The starting design was an antibody Fv set against a nucleotide-binding universal stress protein of the UspA family, from Pseudomonadota.

Target sequence: MYNKILIASALNQGFSDRALAAAKLLVSENGKIIVAHVIEPVNNVVQSFVSKDVESKAYEKIKDLMAERCHDEAVESEILHGQAGREISKYANKIEADCIIIGSHKPGLEDFFLGSTSARVVRYSKCSVHVLR

Starting design: VH: DVQLQESGPSLVKPSQTLSLTCSVTGDSVSSRGWSWIRKFPGNRLEYMGYVAFSGNTYYNPSLKSRISITRDTSKNQYYLDLNSVTTEDTATYYCANKFLSYWGQGTLVTVSA VL: DIVLTQSPATLSVTPGNSVSLSCRASQSVSNYLHWYQQKSHESPRLLIKYASKLQSGIPSRFSGSGSGTDFTLSINSVETEDFGMYFCQQSYGWNYTFGGGTKLEIK

A model of the two together, with the target as the first chain:
Amino acid sequence: MYNKILIASALNQGFSDRALAAAKLLVSENGKIIVAHVIEPVNNVVQSFVSKDVESKAYEKIKDLMAERCHDEAVESEILHGQAGREISKYANKIEADCIIIGSHKPGLEDFFLGSTSARVVRYSKCSVHVLR
Amino acid sequence: DVQLQESGPSLVKPSQTLSLTCSVTGDSVSSRGWSWIRKFPGNRLEYMGYVAFSGNTYYNPSLKSRISITRDTSKNQYYLDLNSVTTEDTATYYCANKFLSYWGQGTLVTVSA
Amino acid sequence: DIVLTQSPATLSVTPGNSVSLSCRASQSVSNYLHWYQQKSHESPRLLIKYASKLQSGIPSRFSGSGSGTDFTLSINSVETEDFGMYFCQQSYGWNYTFGGGTKLEIK
């Protein structure tokens, strides 16, 4: 049983449901589950074509999607900014999570290889990592 | 145990801003989400919104243009500001944790000329 | 918004008898439905969470059932301290809504 589980969410509904189900089985009775999504920066060329109004609406949509995952009292959400693997590992250490739940791959990768995000989290995290396939 | 207590004026004039404080003891205001709820005459409860663990705010659409919820970790308090009040905003205001398992005692705010 | 309709609006009961209060949602809320009691001059008090889970410190004569759209709060052998208002509340969406309440009063 874990006291604080961090879920790295890509906002995929199927993964989010499986990850929450796994976290609920693994979390202690008084434990916490934090669902985190990392917003990665777009390149400067793309940024110059995106209005601030479009960015604000996209951020608000992400806020709403994250809030919709927090039905249960033990579940909280967080939005991070930066490189996904780095930010998840750094945040896990900051909040002293004892378990991280992540997906096994990026879209389009073969089943035998971890995506760069999950590989970085496994390498740099000091706590247990649960990789969902 | 978490304890919550509302404070602020009991009388506010129309068109002014209603400002309330919730003092939190037994937990850090930054460690979880915190809500404001109000009860109108006639026993109708309305969820006003919350500030999440992350600091993100979520407001009832009916209040979105008028409401602000903020927090101050150094004082262990969070706040409600409701702009441009009318007599229809007369209610008992409650602070609570996000999931509404701990409630303050409530404070009656009357909006009257 | 998800509308919660409570019935009856008022329920008169003699202490010792059992009662059931109804809450109906305008769309499915799964089991994310909670029950509160509010006595005169007090704050709401959580009784039942997630449709059927009794909150710590609440007497076992209170129970909850239902899922989806239809929910029931049951009080076995009503005591004089149970009179007051009862509200249901959904947390299926982050914008919580409450039912209109049922007043439980002495017959």

Numbering runs sequentially along each chain. Binder residues are labelled VH or VL, and all others belong to the target. Structures and binding outcomes alike were computed, not measured.

The Fv lay across a helix, a loop and a strand of the target. At the helix, VH Asn56, VH Thr57 and VH Tyr58 gathered around Lys63, while VH Tyr58 and VL Trp94 rested on Ala67. In the loop, VL Tyr32 and VL Tyr92 met His71, VH Phe99 covered Asp72 and Glu73, and VL Lys49 and VL Tyr50 made polar contacts with Glu73. On the strand, VH Phe53 touched Glu76 and VH Ser54 touched Glu78.

## VH Thr57 and VL Tyr92

With asparagine in place of VH Thr57 and proline in place of VL Tyr92, predicted binding suffered. Both original residues had made backbone hydrogen bonds, to Lys63 and His71 respectively, and the variant could not be placed reliably. Proline may have distorted CDR-L3, but neither change was tested alone.

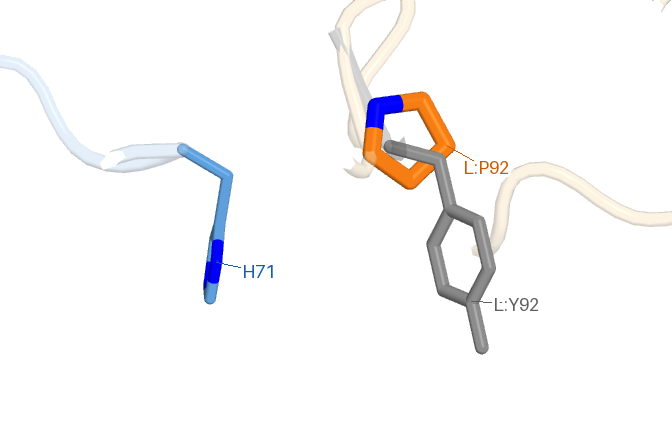
Proline in place of VL Tyr92 near His71, with the old side chain gray, the new one orange and target residues blue, as in all close-ups. Only one of the repeated predictions is pictured each time, with dashes for its possible hydrogen bonds; the text goes by what most predictions agree on, which may be fewer bonds.

## VH Gly33

After phenylalanine was put in place of VH Gly33, the modelled interface was plausibly far less stable. This CDR-H1 glycine had just grazed Glu76, and no dependable pose emerged without it. There was probably no room for a ring.

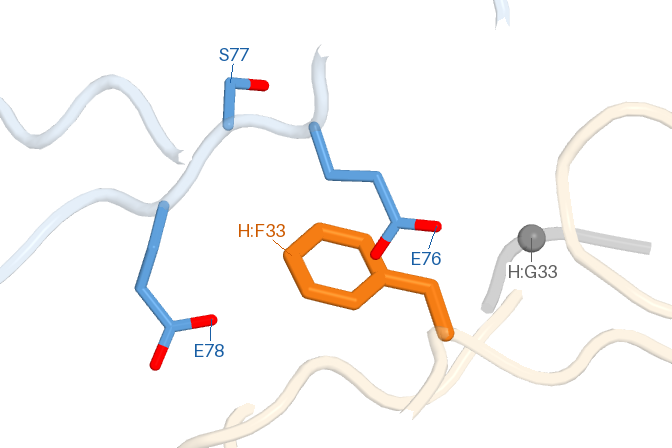
Phenylalanine in place of VH Gly33, with target Glu76, Ser77 and Glu78.

## VL Tyr32 and VL Lys49

Swapped into the starting design, aspartate in place of VL Tyr32 and serine in place of VL Lys49 sharply impaired predicted binding. The tyrosine had lain against His71, and the framework lysine had formed a salt bridge with Glu73. The variant's pose was uncertain. Together the changes removed a ring and added net negative charge beside an acidic loop, and either effect could have mattered.

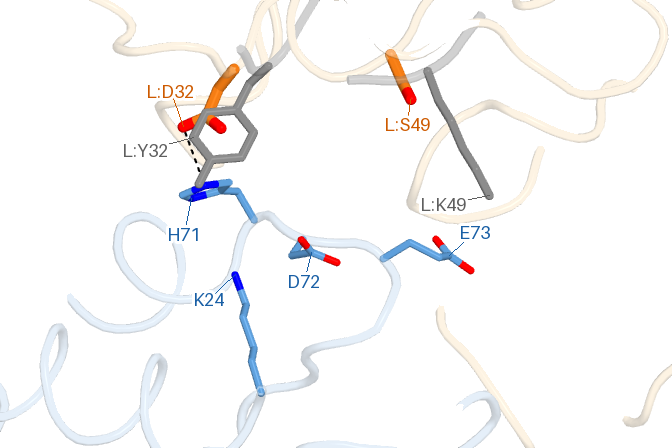
Aspartate in place of VL Tyr32 and serine in place of VL Lys49, with target Lys24, His71, Asp72 and Glu73.

## VL Tyr32

Given only methionine in place of VL Tyr32, the binder was expected to bind far worse, and it found no convincing pose. A flexible hydrophobic chain seemed a poor substitute for the flat ring that CDR-L1 had presented to His71.

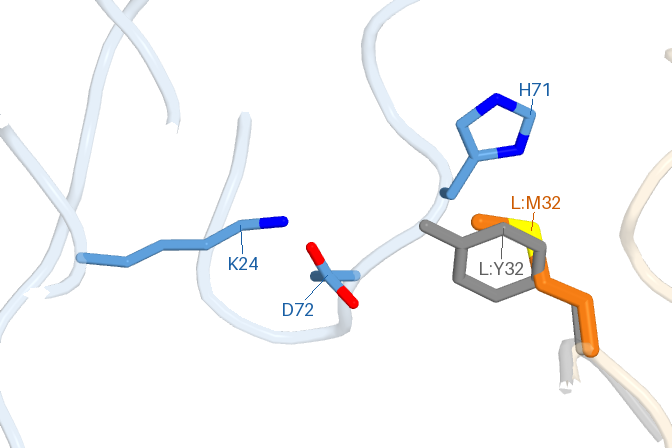
Methionine in place of VL Tyr32, laid onto the earlier design's pose, with target Lys24, His71 and Asp72.

## VH Ser30 and VL Gly93

Versus the starting design, a variant with threonine in place of VH Ser30 and lysine in place of VL Gly93 bound better in the predictions. Neither original residue had held a steady contact, nor did the threonine, but the lysine reached from CDR-L3 to form a salt bridge with Glu68. VH Phe99 also gained His71, while VH Ser54 left Glu78. The charge pair is a plausible explanation, though it was not isolated. Both changes were carried forward.

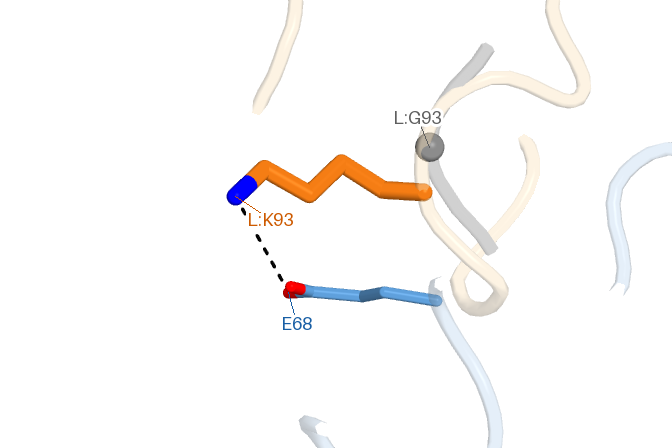
Lysine in place of VL Gly93, with target Glu68.

## VH Phe53 and VL Tyr50

With tyrosine in place of VH Phe53 and arginine in place of VL Tyr50, the computed interface was likely worse than that of the best design so far. The phenylalanine had contacted Ile34 and Glu76, and the tyrosine kept only Glu76, although VH Ser54 regained Glu78. VL Tyr50 had been skimming His71 through Glu73, and the arginine made no lasting contact. The added hydroxyl may have been unwelcome beside Ile34, but the effects could not be separated.

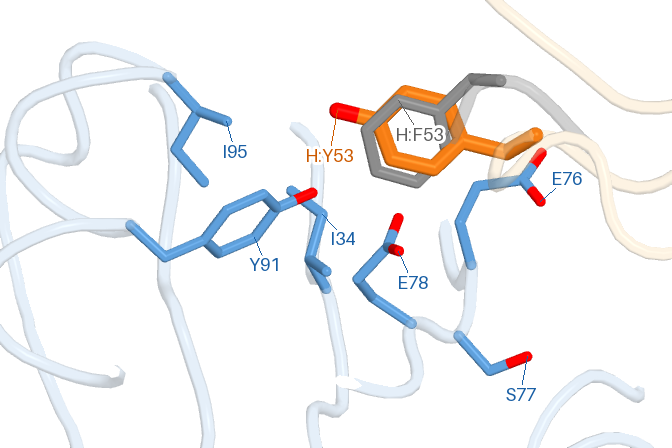
Tyrosine in place of VH Phe53, with target Ile34, Glu76, Ser77, Glu78, Tyr91 and Ile95.

## VL Tyr32, in the new background

As for methionine in place of VL Tyr32, now in the best design so far, predicted binding suffered. This time the methionine did lie against His71, as the tyrosine had, but VL Lys93 lost its salt bridge with Glu68. The ring may have helped to position the neighbouring CDR-L3.

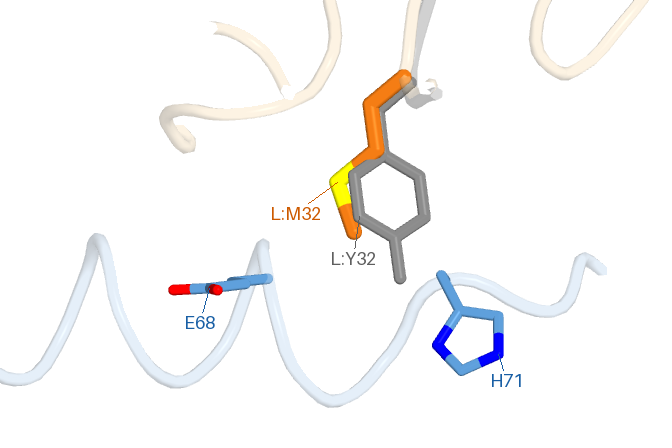
Methionine in place of VL Tyr32, with the old binder laid onto the new pose, beside target Glu68 and His71.

## VH Ala52

Tyrosine in place of VH Ala52 left the modelled interface plausibly much less stable, with no trustworthy pose. The alanine, in CDR-H2, had only brushed Glu76. As at VH Gly33, a light contact probably marked a tight space that could not take a ring.

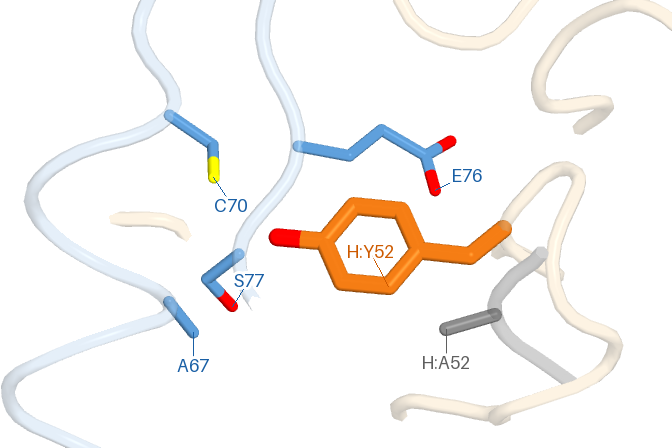
Tyrosine in place of VH Ala52, with target Ala67, Cys70, Glu76 and Ser77.

## VL Tyr32 again

Swapped into the best design so far, alanine in place of VL Tyr32 severely impaired predicted binding. The variant had no clear placement, and a methyl group was presumably too small to cover His71. Alongside the methionine results, this suggested a need for the broad aromatic side chain.

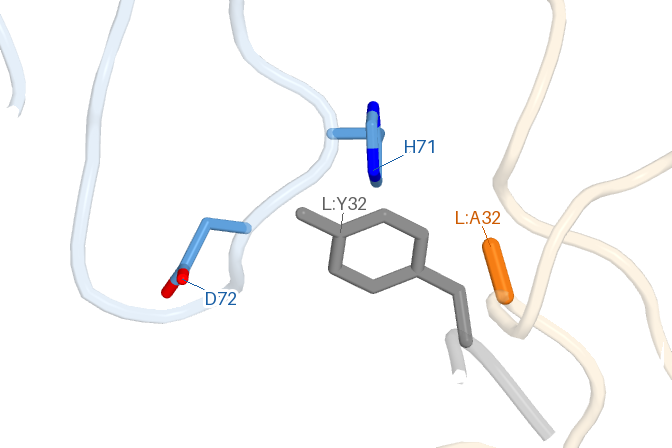
Alanine in place of VL Tyr32, with target His71 and Asp72.

## VL Tyr92

Given threonine in place of VL Tyr92, the binder was expected to bind better. By this stage the tyrosine only grazed Glu68 and His71, and the threonine did the same. The gains lay elsewhere, as VH Phe53 reached Ala74 and VL Lys93 packed against Glu68. The smaller side chain may have let the Fv settle more closely, without the backbone constraint of proline. The change was kept.

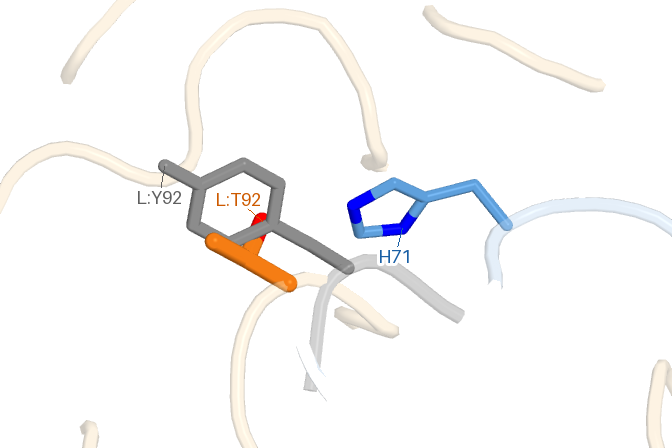
Threonine in place of VL Tyr92, with target His71.

## VH Lys98

Versus the best design so far, histidine in place of VH Lys98 bound far worse in the predictions. The CDR-H3 lysine had formed a salt bridge with Glu76, and the variant could not be positioned with confidence. Shorter and mostly uncharged, histidine probably could not sustain that pairing.

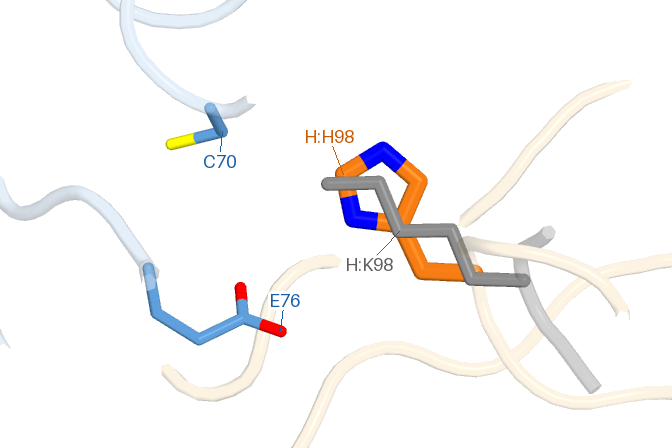
Histidine in place of VH Lys98, with target Cys70 and Glu76.

## VL Tyr50

With aspartate in place of VL Tyr50, the computed interface was likely better than that of the best design so far. The CDR-L2 tyrosine had been hydrogen-bonded to the backbone of His71, whereas the aspartate made no steady contact. The contacts did not explain the gain, and an acid near this acidic loop was not an obvious fit. The change was carried forward.

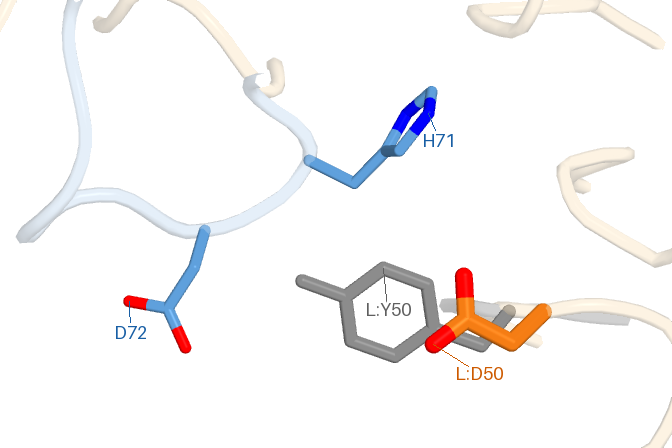
Aspartate in place of VL Tyr50, with target His71 and Asp72.

## VH Phe53

On asparagine in place of VH Phe53, predicted binding suffered badly. The ring had spread over Lys32, Ile34, Ala74, Val75 and Glu76, but asparagine held only Glu76, now with a hydrogen bond. VH Ser31, VH Ala52 and VH Asn56 also lost contacts with the strands. A new salt bridge from VH Arg32 to Glu73 did not compensate, suggesting that nonpolar coverage here anchored the surrounding loops.

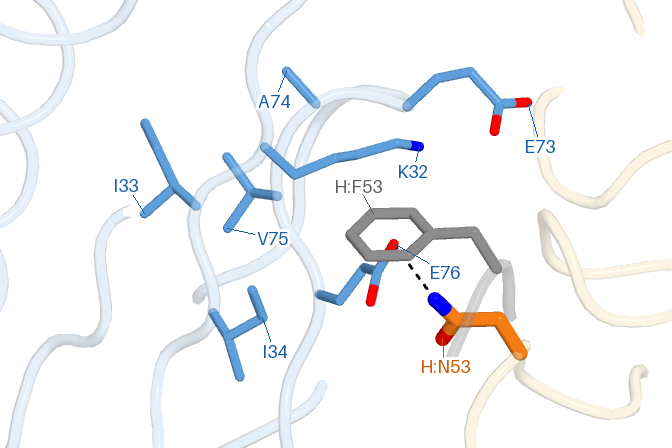
Asparagine in place of VH Phe53, with target Lys32, Ile33, Ile34 and Glu73 through Glu76.

## VH Asn56 and VH Phe99

After lysine in place of VH Asn56 and glutamine in place of VH Phe99, the modelled interface was plausibly far less stable. The asparagine had hydrogen-bonded to Glu78 and the Ser77 backbone, while the lysine lay against the like-charged Lys63. The phenylalanine had covered His71 through Glu73, while glutamine touched Glu73 and bonded to the His71 backbone. VH Lys98 lost its salt bridge with Glu76. New polar contacts from VH Arg32, VH Phe53 and VH Ser54 did not make up the difference, and neither change could be singled out.

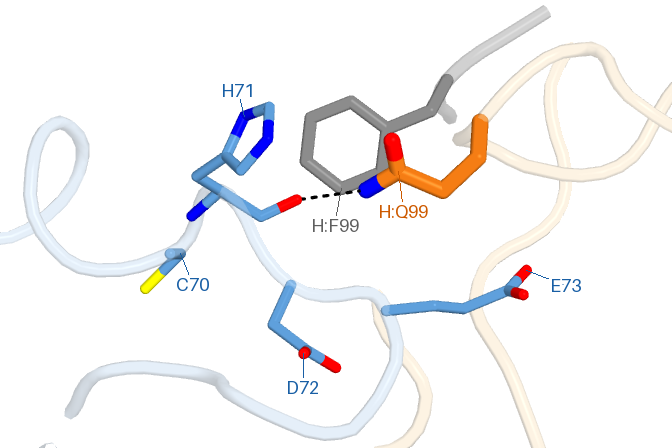
Glutamine in place of VH Phe99, with target Cys70 through Glu73.

## VH Ser31

Swapped into the best design so far, tyrosine in place of VH Ser31 did not appreciably alter predicted binding. It kept the serine's backbone hydrogen bond to Lys32, packed against that residue and added hydrogen bonds to Asn30, but VH Arg32 left Glu73. Gains and losses may have cancelled, and the serine stayed.

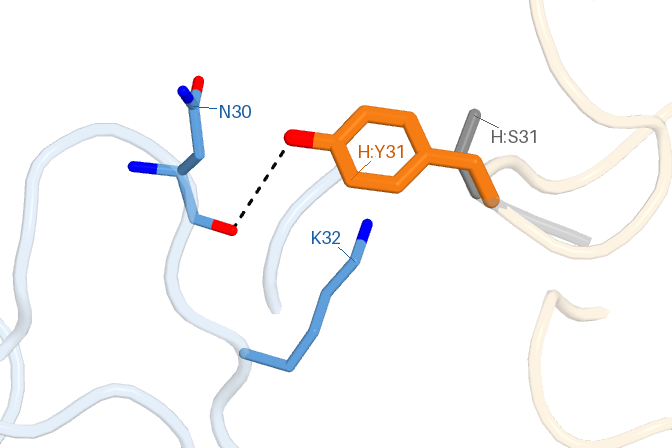
Tyrosine in place of VH Ser31, with target Asn30 and Lys32.

## VH Tyr58

Given isoleucine in place of VH Tyr58, the binder was expected to bind worse. Both side chains rested on Lys63 and Ala67, but only tyrosine hydrogen-bonded to Ser77. Its ring and hydroxyl apparently linked helix and strand in a way that nonpolar bulk could not.

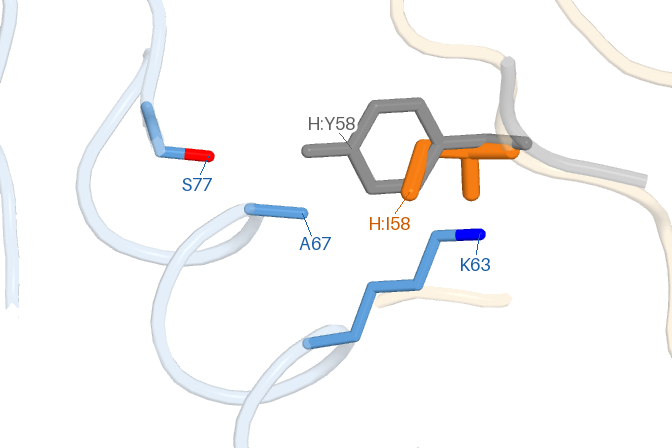
Isoleucine in place of VH Tyr58, with target Lys63, Ala67 and Ser77.

## The resulting design

The best design overall carried threonine in place of VH Ser30, aspartate in place of VL Tyr50, threonine in place of VL Tyr92 and lysine in place of VL Gly93. It was predicted to bind far better than the start, with a confidently modelled interface.

Final design: VH: DVQLQESGPSLVKPSQTLSLTCSVTGDSVTSRGWSWIRKFPGNRLEYMGYVAFSGNTYYNPSLKSRISITRDTSKNQYYLDLNSVTTEDTATYYCANKFLSYWGQGTLVTVSA VL: DIVLTQSPATLSVTPGNSVSLSCRASQSVSNYLHWYQQKSHESPRLLIKDASKLQSGIPSRFSGSGSGTDFTLSINSVETEDFGMYFCQQSTKWNYTFGGGTKLEIK

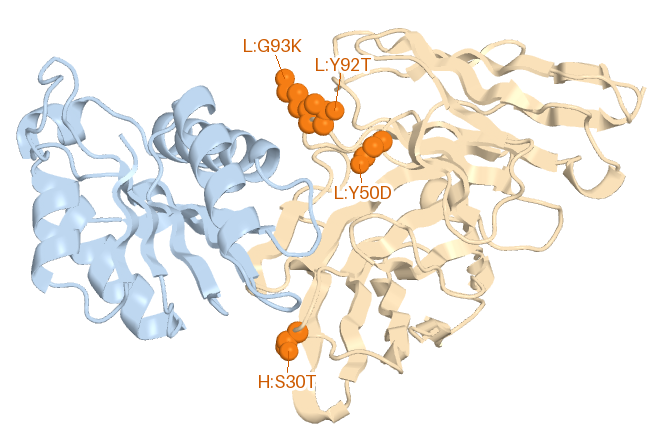
The whole final complex, with the target pale blue, the binder pale orange and side chains that differ from the start as orange spheres.

## What the target wants

The predictions favored phenylalanine at VH 53 over the patch around Ile34 and Val75, tyrosine at VL 32 against His71, tyrosine at VH 58 between the helix and Ser77, and lysine at VH 98 facing Glu76. They also supported lysine at VL 93 near Glu68, asparagine at VH 56 beside Ser77 and Glu78, and phenylalanine at VH 99 over the loop, though these were judged only through paired changes. Threonine at VL 92 and aspartate at VL 50 were preferred to tyrosine, despite making little or no contact.

The predictions argued against bulky rings at VH 33 and VH 52, against giving up the charge at VH 98, and against trading the aromatic anchors for smaller or more polar side chains, even when these offered a new hydrogen bond.